# Refining a minibinder against chloramphenicol phosphotransferase

The target was chloramphenicol phosphotransferase from Pseudomonadota.

Target sequence: MDIIFLNGASSTGKTSIVKALQDLLEDNYLHIGIDKFLGMMPEKTNDWVGETVKDGFYWQQTQLADGTQAYRVTAGTYGKQVNDAYRQCTANLAQMGLKIIVDDIINGNEELQLWKILLKSYRVIYVGVFCDEDTLKRREKSRGDRKIGTAIEQNHRVHQNIDYDFTVNTTNISALDCATAIATKMNNVD

Starting binder sequence: GDYLVTDAQLEEALDAFFPDASPEMRARVRRAYAVLKAQGLNYPAAVMRVLMRAYLDENGLDEDDFDDLDDLFGPGSPLFRRFFGERR

In silico complex, binder last:
Amino acid sequence: MDIIFLNGASSTGKTSIVKALQDLLEDNYLHIGIDKFLGMMPEKTNDWVGETVKDGFYWQQTQLADGTQAYRVTAGTYGKQVNDAYRQCTANLAQMGLKIIVDDIINGNEELQLWKILLKSYRVIYVGVFCDEDTLKRREKSRGDRKIGTAIEQNHRVHQNIDYDFTVNTTNISALDCATAIATKMNNVD
Amino acid sequence: GDYLVTDAQLEEALDAFFPDASPEMRARVRRAYAVLKAQGLNYPAAVMRVLMRAYLDENGLDEDDFDDLDDLFGPGSPLFRRFFGERR
């Protein structure tokens, strides 16, 4: 497997799953993700307080289908450029022969198709990382660094119309157990 | 070169260094170790990383937030000496 693609909401434990996978797999996998590219952006281009619109990334107040108030991490013009560059950089790393674990929070099947086009020459396993809403709410609140309702909005959006190769649920399953399951699936698919 | 950690050596390490590990932690370690063993990858370094991951999970700890991680799993630790010391 050239690429392991993990898609799931914030606070589902994807980073811990990536670290465990790197320990369990024979091949060396780079960890790339949208959060690493967010970390390269000038702080002034983003609003992580949730009060202003920015050219990078900011929180936008929204509602779920059931009327629940939520917040969506939204990209302005610069944020869209950075997000596109991140996808292109990922494909370039794969072109250089590097194995990769992608850790992302995508906009459902529409964005997945962008990834599939870019990664069509490689063997990719697309993994959905799920977590129950009550657990996501508790984990997000415990972090204190996110607008409350961000993880729930993502949980409703990021999996839409996606048919994954494999799924894991972190509600009652540790990151190590999730990584163990993914590694086992990879050994059986080859 | 490196040796492969046996099932017995894994259980001895769990008993000696993680005596308070829950049945769930022990099962997590065994499942991850089985994945390593099936690939012939159950080297001491890999098994120690599995033990570390299971310990962090059991205690709700993040690798970045745990100041004593190197003392428990690093080169000077008793666990490290068990796997990399004068014995195999």

All structures and binding outcomes here were estimated by computation, and none was measured.

## Binder helices 2 and 3 and the loop between them

The first design combined Q39W and R53N. Binder Q39, in helix 2, hydrogen-bonded to the backbone of target L24, while R53, in helix 3, lay against target K19, A20 and L176 and formed a salt bridge with D23. The pair was predicted to hurt binding badly. No reliable bound arrangement emerged. Losing two polar anchors at once may have been too much, but the blame could not be divided, and the starting binder remained the working design.

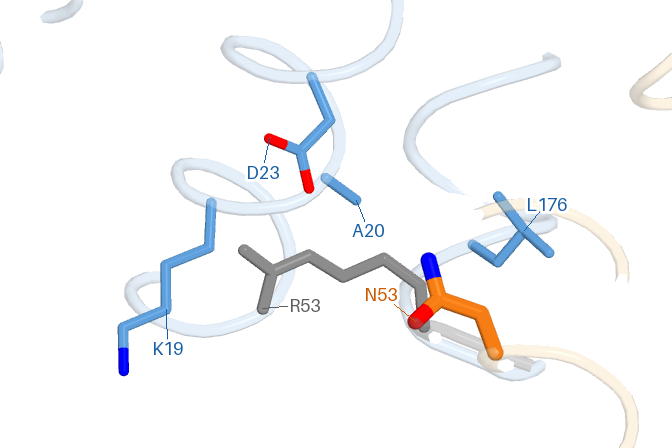
R53N beside target K19, A20, D23 and L176, with the old side chain gray, the new one orange and target residues blue. Only one of the repeated predictions is pictured each time, with dashes for its possible hydrogen bonds; the text goes by what most predictions agree on, which may be fewer bonds.

The next design carried A32V, at a helix 2 alanine that rested against target L176. It was classed as strongly affinity-reducing in the prediction and was dropped. The model could not place this binder with confidence. Valine adds two methyl groups close to the backbone, and such a close contact probably left no room for them.

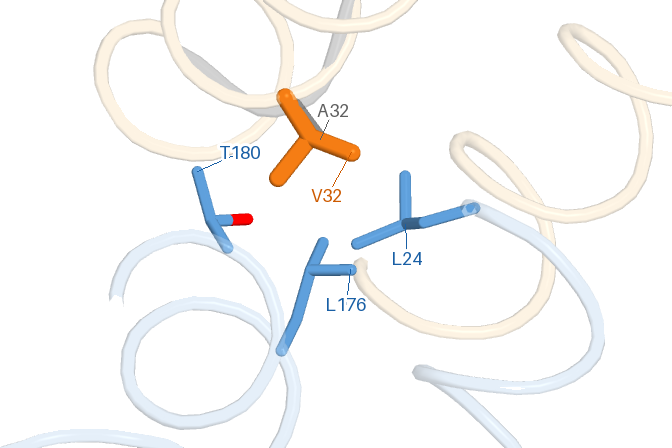
A32V laid onto the earlier design's pose, with target L24, L176 and T180.

Consider L41F, in the loop after helix 2, where leucine touched only target E26. Relative to the working design, predicted affinity rose sharply. Phenylalanine spread across target L24, L25 and E26. Binder Q39 also gained a hydrogen bond to the E26 backbone, and binder R28 reached target L176. The broad ring probably covered this stretch more fully and helped seat its neighbors. L41F entered the working design.

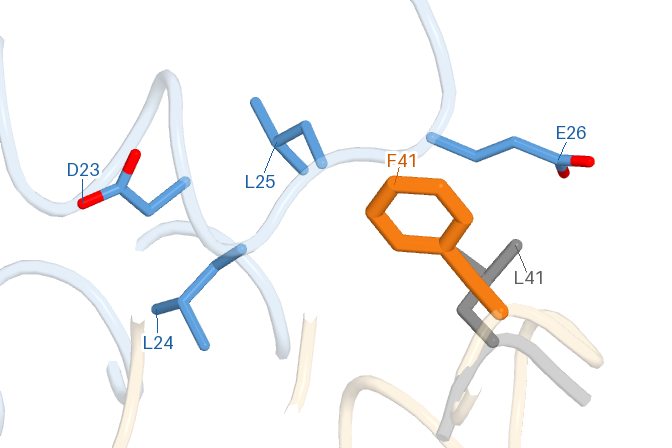
L41F with target D23, L24, L25 and E26.

R53H replaced the arginine that now contacted target K19, A20, D23 and L176, including the salt bridge to D23. The model returned essentially unaltered binding. Histidine kept all four neighbors and made a hydrogen bond to D23, suggesting that a full positive charge was dispensable here. The working design kept its arginine.

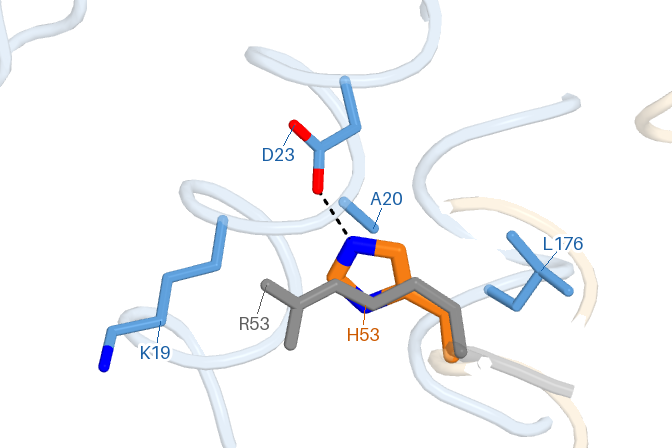
R53H with target K19, A20, D23 and L176.

L36F changed a helix 2 leucine that sat against target L24. This substitution greatly weakened predicted binding and was set aside. It yielded no trustworthy pose to inspect. A rigid ring may not have fitted the space that leucine filled, even though the same exchange had suited the loop at position 41.

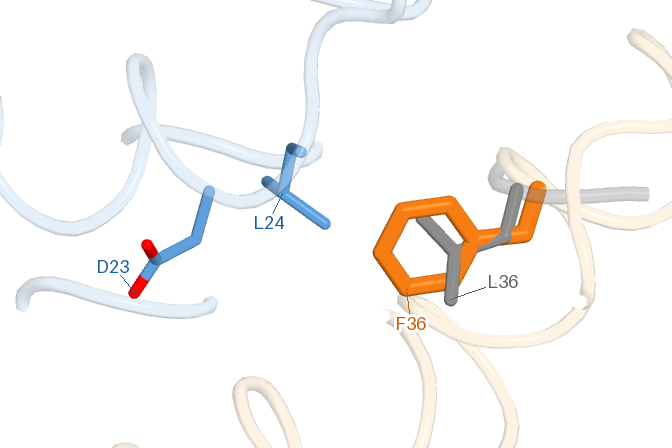
L36F with target D23 and L24.

## The hydrophobic center and its surroundings

The following design paired R28A with V50I. Binder R28, in helix 2, touched target S174, L176 and D177, with a hydrogen bond to S174 and a salt bridge to D177. V50, in helix 3, only grazed target L24 and L176. Together the substitutions were predicted to help binding, and both joined the working design.

A28 retained just a faint contact with target L176 and D177, but I50 settled against target L24, as did binder V35. Better hydrophobic packing may have outweighed the lost polar bonds, which often contribute little when exposed to water. Neither substitution was tested alone, so the credit belonged to the pair.

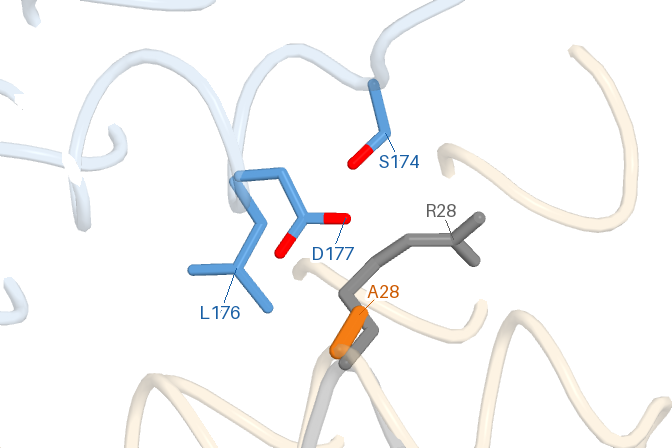
R28A with target S174, L176 and D177.

L56R altered a helix 3 leucine that had no lasting contact with the target. The computed classification was affinity-reducing, and leucine stayed. Arginine found no steady partner either, although binder E63 gained a contact with target K19. These contacts did not explain the loss.

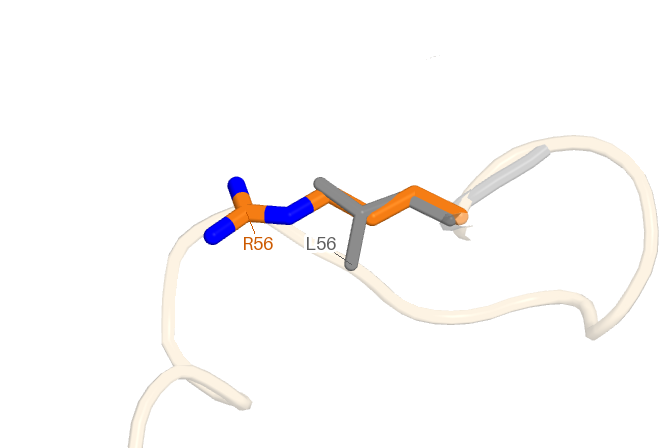
L56R, with no target residue close enough to be drawn.

Next came R87N, in the binder's C-terminal tail, where arginine made no steady target contact. Predicted affinity was neither appreciably raised nor lowered. Asparagine likewise stayed clear of the target, as fitted a position outside the interface, and the substitution was not kept.

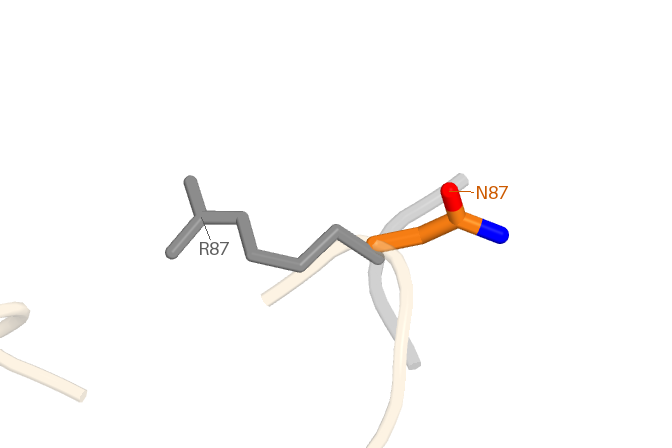
R87N, with no target residue near enough to be shown.

R53H then returned alongside F73Y. Binder R53 lay against target K19, A20 and L176 and paired with D23, whereas F73, in helix 4, had no regular target partner. The model indicated improved binding, and both substitutions were carried forward.

H53 contacted target K19, A20 and D23 and hydrogen-bonded to D23, while Y73 remained off the interface. The earlier neutral result for R53H made it tempting to credit tyrosine, but R28A and V50I had been added since, and F73Y was never tried alone. The contacts left the source of the gain unclear.

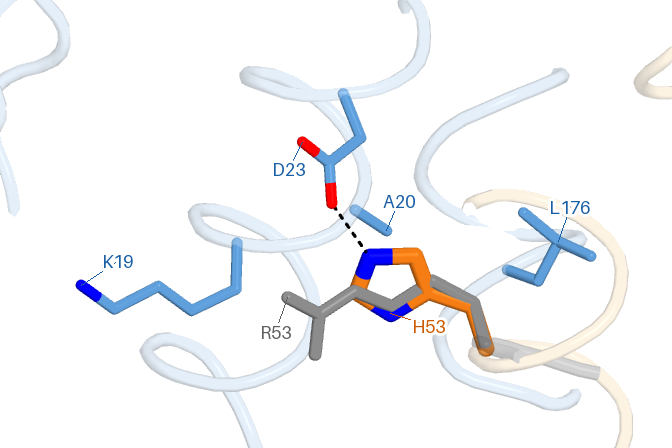
R53H with target K19, A20, D23 and L176.

## The L24 to E26 stretch of the target and the flanking binder helices

F41R replaced the loop phenylalanine, which at this stage covered target L25 and E26. The substitution weakened binding in the prediction and was discarded. Arginine still touched E26 and made hydrogen bonds to the backbone of target L24 and L25. However, binder Q39 lost both of its backbone hydrogen bonds, and binder V35 left target L24. Arginine seemed to compete with Q39 for the same backbone, and new contacts elsewhere, with target K19, L176 and D177, apparently did not compensate.

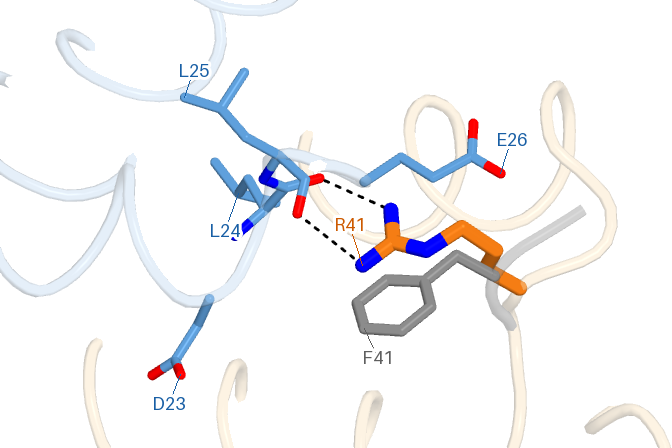
F41R with target D23, L24, L25 and E26.

Another design combined M25F in helix 2 with N59H in helix 3, where neither original residue engaged the target consistently. The pair was expected to hurt binding, so neither was retained. The new side chains also made no steady target contacts, and the only gain was between binder E63 and target K19. The interface offered no clear explanation.

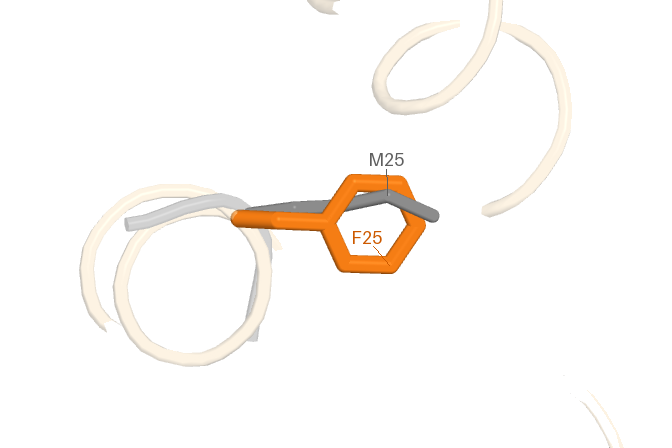
M25F, with no target residue within drawing range.

V35F and H53F were introduced together. Binder V35, in helix 2, leaned on target L24, and H53 touched target K19 and A20 and hydrogen-bonded to D23. The prediction classed this design as strongly affinity-reducing, and it was abandoned.

F35 contacted target A183, T184 and N187 instead of L24. F53 touched target S16, K19, A20, A175 and L176 but could offer D23 no hydrogen bond. Binder Q39 left target L24 and E26 for N187. The two rings appeared to shift the binder away from its polar anchors, though their separate effects were unknown.

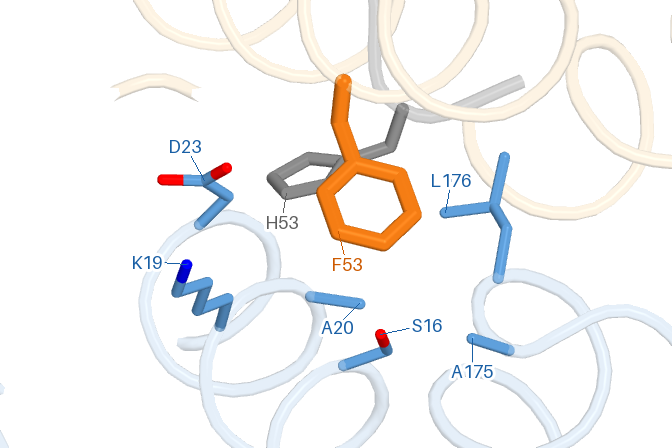
H53F with target S16, K19, A20, D23, A175 and L176.

Now consider A27G with F41R. Binder A27, in helix 2, had no stable target contact, while F41 rested on target L25 and E26. Predicted affinity fell below that of the working design, which was left unchanged. R41 hydrogen-bonded to the backbone of target D23, L24 and L25, and again the Q39 backbone bonds and the V35 contact disappeared. Glycine, still away from the target, might have loosened the helix, but F41R had produced a similar decline alone.

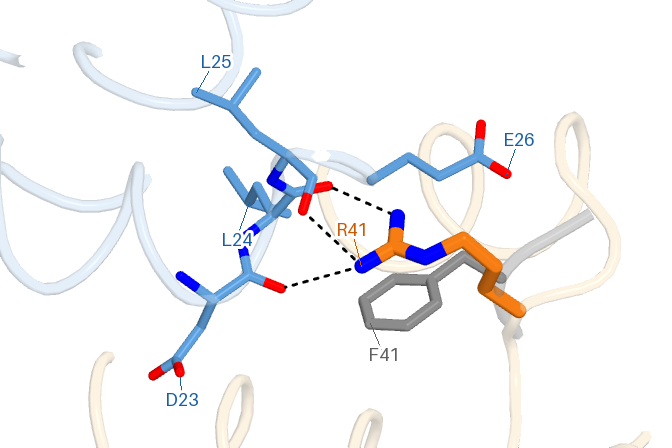
F41R with target D23, L24, L25 and E26.

## The polar anchors and neighboring positions

H53Q was paired with E63D. Binder H53 contacted target K19, A20 and D23, hydrogen-bonding to the last, and E63, in helix 4, touched target T15 and hydrogen-bonded to S16. The model returned severely impaired binding, and neither substitution was adopted.

Q53 contacted only target A20 and L176, and the shorter D63 traded its former partners for a salt bridge with target K19. Binder I50 also lost target L24 and L176. The new salt bridge was probably a poor exchange for two hydrogen bonds and the central packing, although neither substitution could be singled out.

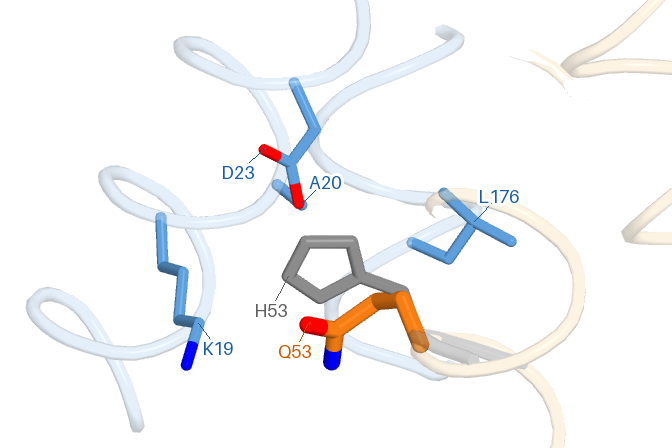
H53Q with target K19, A20, D23 and L176.

Q39W was then tried alone. Binder Q39 now hydrogen-bonded to the backbone of both target L24 and E26 and also lay against E26. The substitution weakened computed binding, so glutamine stayed. Tryptophan instead touched and hydrogen-bonded to target N187, while binder F41 lost target L25 and binder R49 lost its salt bridge to target D23. A glutamine amide can both donate and accept hydrogen bonds, which probably suited this backbone better than a bulky indole that can only donate.

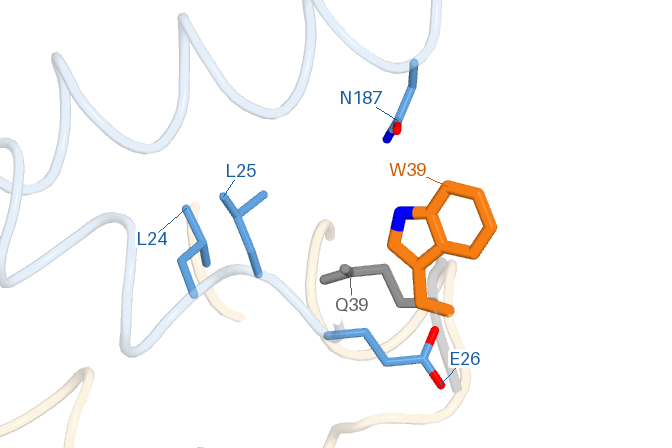
Q39W with target L24, L25, E26 and N187.

A further design joined D20E to F41R. Binder D20, in the loop before helix 2, had no persistent target contact, and F41 lay over target L25 and E26. The pair was predicted to hurt binding and was not kept. E20 stayed off the interface, while R41 again bonded to the backbone of target D23, L24 and L25. The same Q39 bonds and V35 contact were lost, pointing to arginine as the likely cause.

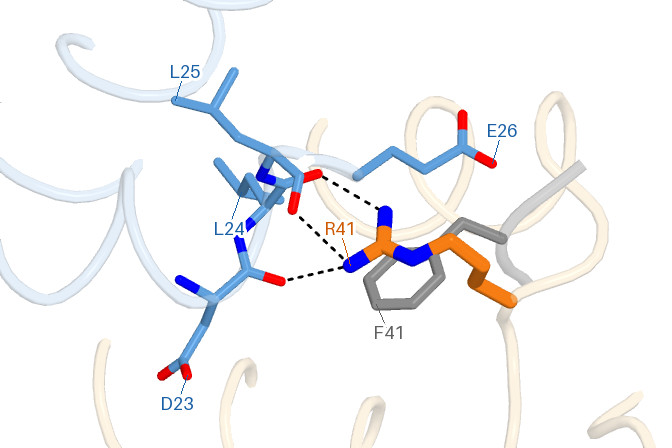
F41R with target D23, L24, L25 and E26.

M25F and L56R were combined at two binder positions that lacked steady target contacts. The predicted classification was affinity-reducing, and the working design stood. F25 found no partner, but R56 hydrogen-bonded to target S16, and binder H53 gained target L176. Those additions did not account for a decline. Both designs containing L56R had fared worse, so leucine may have supported the binder's own structure.

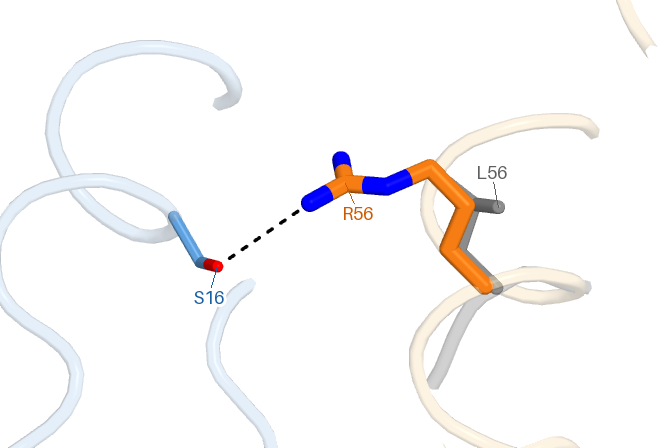
L56R with target S16.

A54V enlarged a helix 3 alanine that only brushed target L176. Relative to the working design, predicted affinity dropped steeply, and alanine was retained. Valine made the same marginal contact, so the target contacts gave no explanation. Its branched side chain, less favorable in a helix, may have disturbed the binder's own packing.

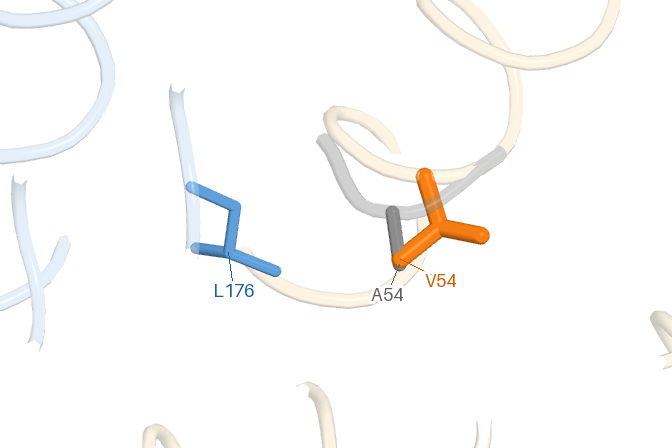
A54V with target L176.

## The whole interface

The best design overall carried R28A, L41F, V50I, R53H and F73Y. It had a confidently modelled interface and was predicted to bind far better than the starting binder.

Final binder sequence: GDYLVTDAQLEEALDAFFPDASPEMRAAVRRAYAVLKAQGFNYPAAVMRILMHAYLDENGLDEDDFDDLDDLYGPGSPLFRRFFGERR

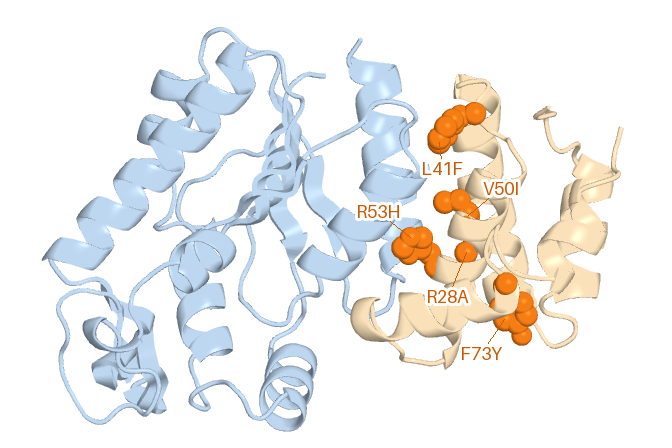
The final complex, with the target pale blue, the binder pale orange and side chains that differ from the start as orange spheres.

The predictions favored a closely fitted hydrophobic center around target L24 and L176. Binder V35, L36 and I50 met L24, while A32 and I50 met L176. Aliphatic side chains suited this region, with alanine preferred over valine at 32 and 54. The aromatic ring that clearly paid off was at loop position 41, over target L25 and E26, beside a glutamine at 39 that bonded to the target backbone.

Polar contacts surrounded that center. Target D23 took a salt bridge from binder R49 and a bond from histidine or arginine at 53. Binder E63 reached target T15 and S16. Binder R31 paired with target D177, and binder D57 bonded to the backbone of target L176, although R31, R49 and D57 were never varied. Arginine at 28 could be given up when V50I accompanied the change.

The predictions argued against extra bulk at 32, 36, 39 and 54, and against arginine at 41 or 56. Phenylalanine at 35, aspartate at 63, and asparagine, glutamine or phenylalanine at 53 were disfavored too, but were seen only in combinations. Above all, the predictions favored keeping the packing on target L24 and the bonds to its neighboring backbone over trading them for new contacts.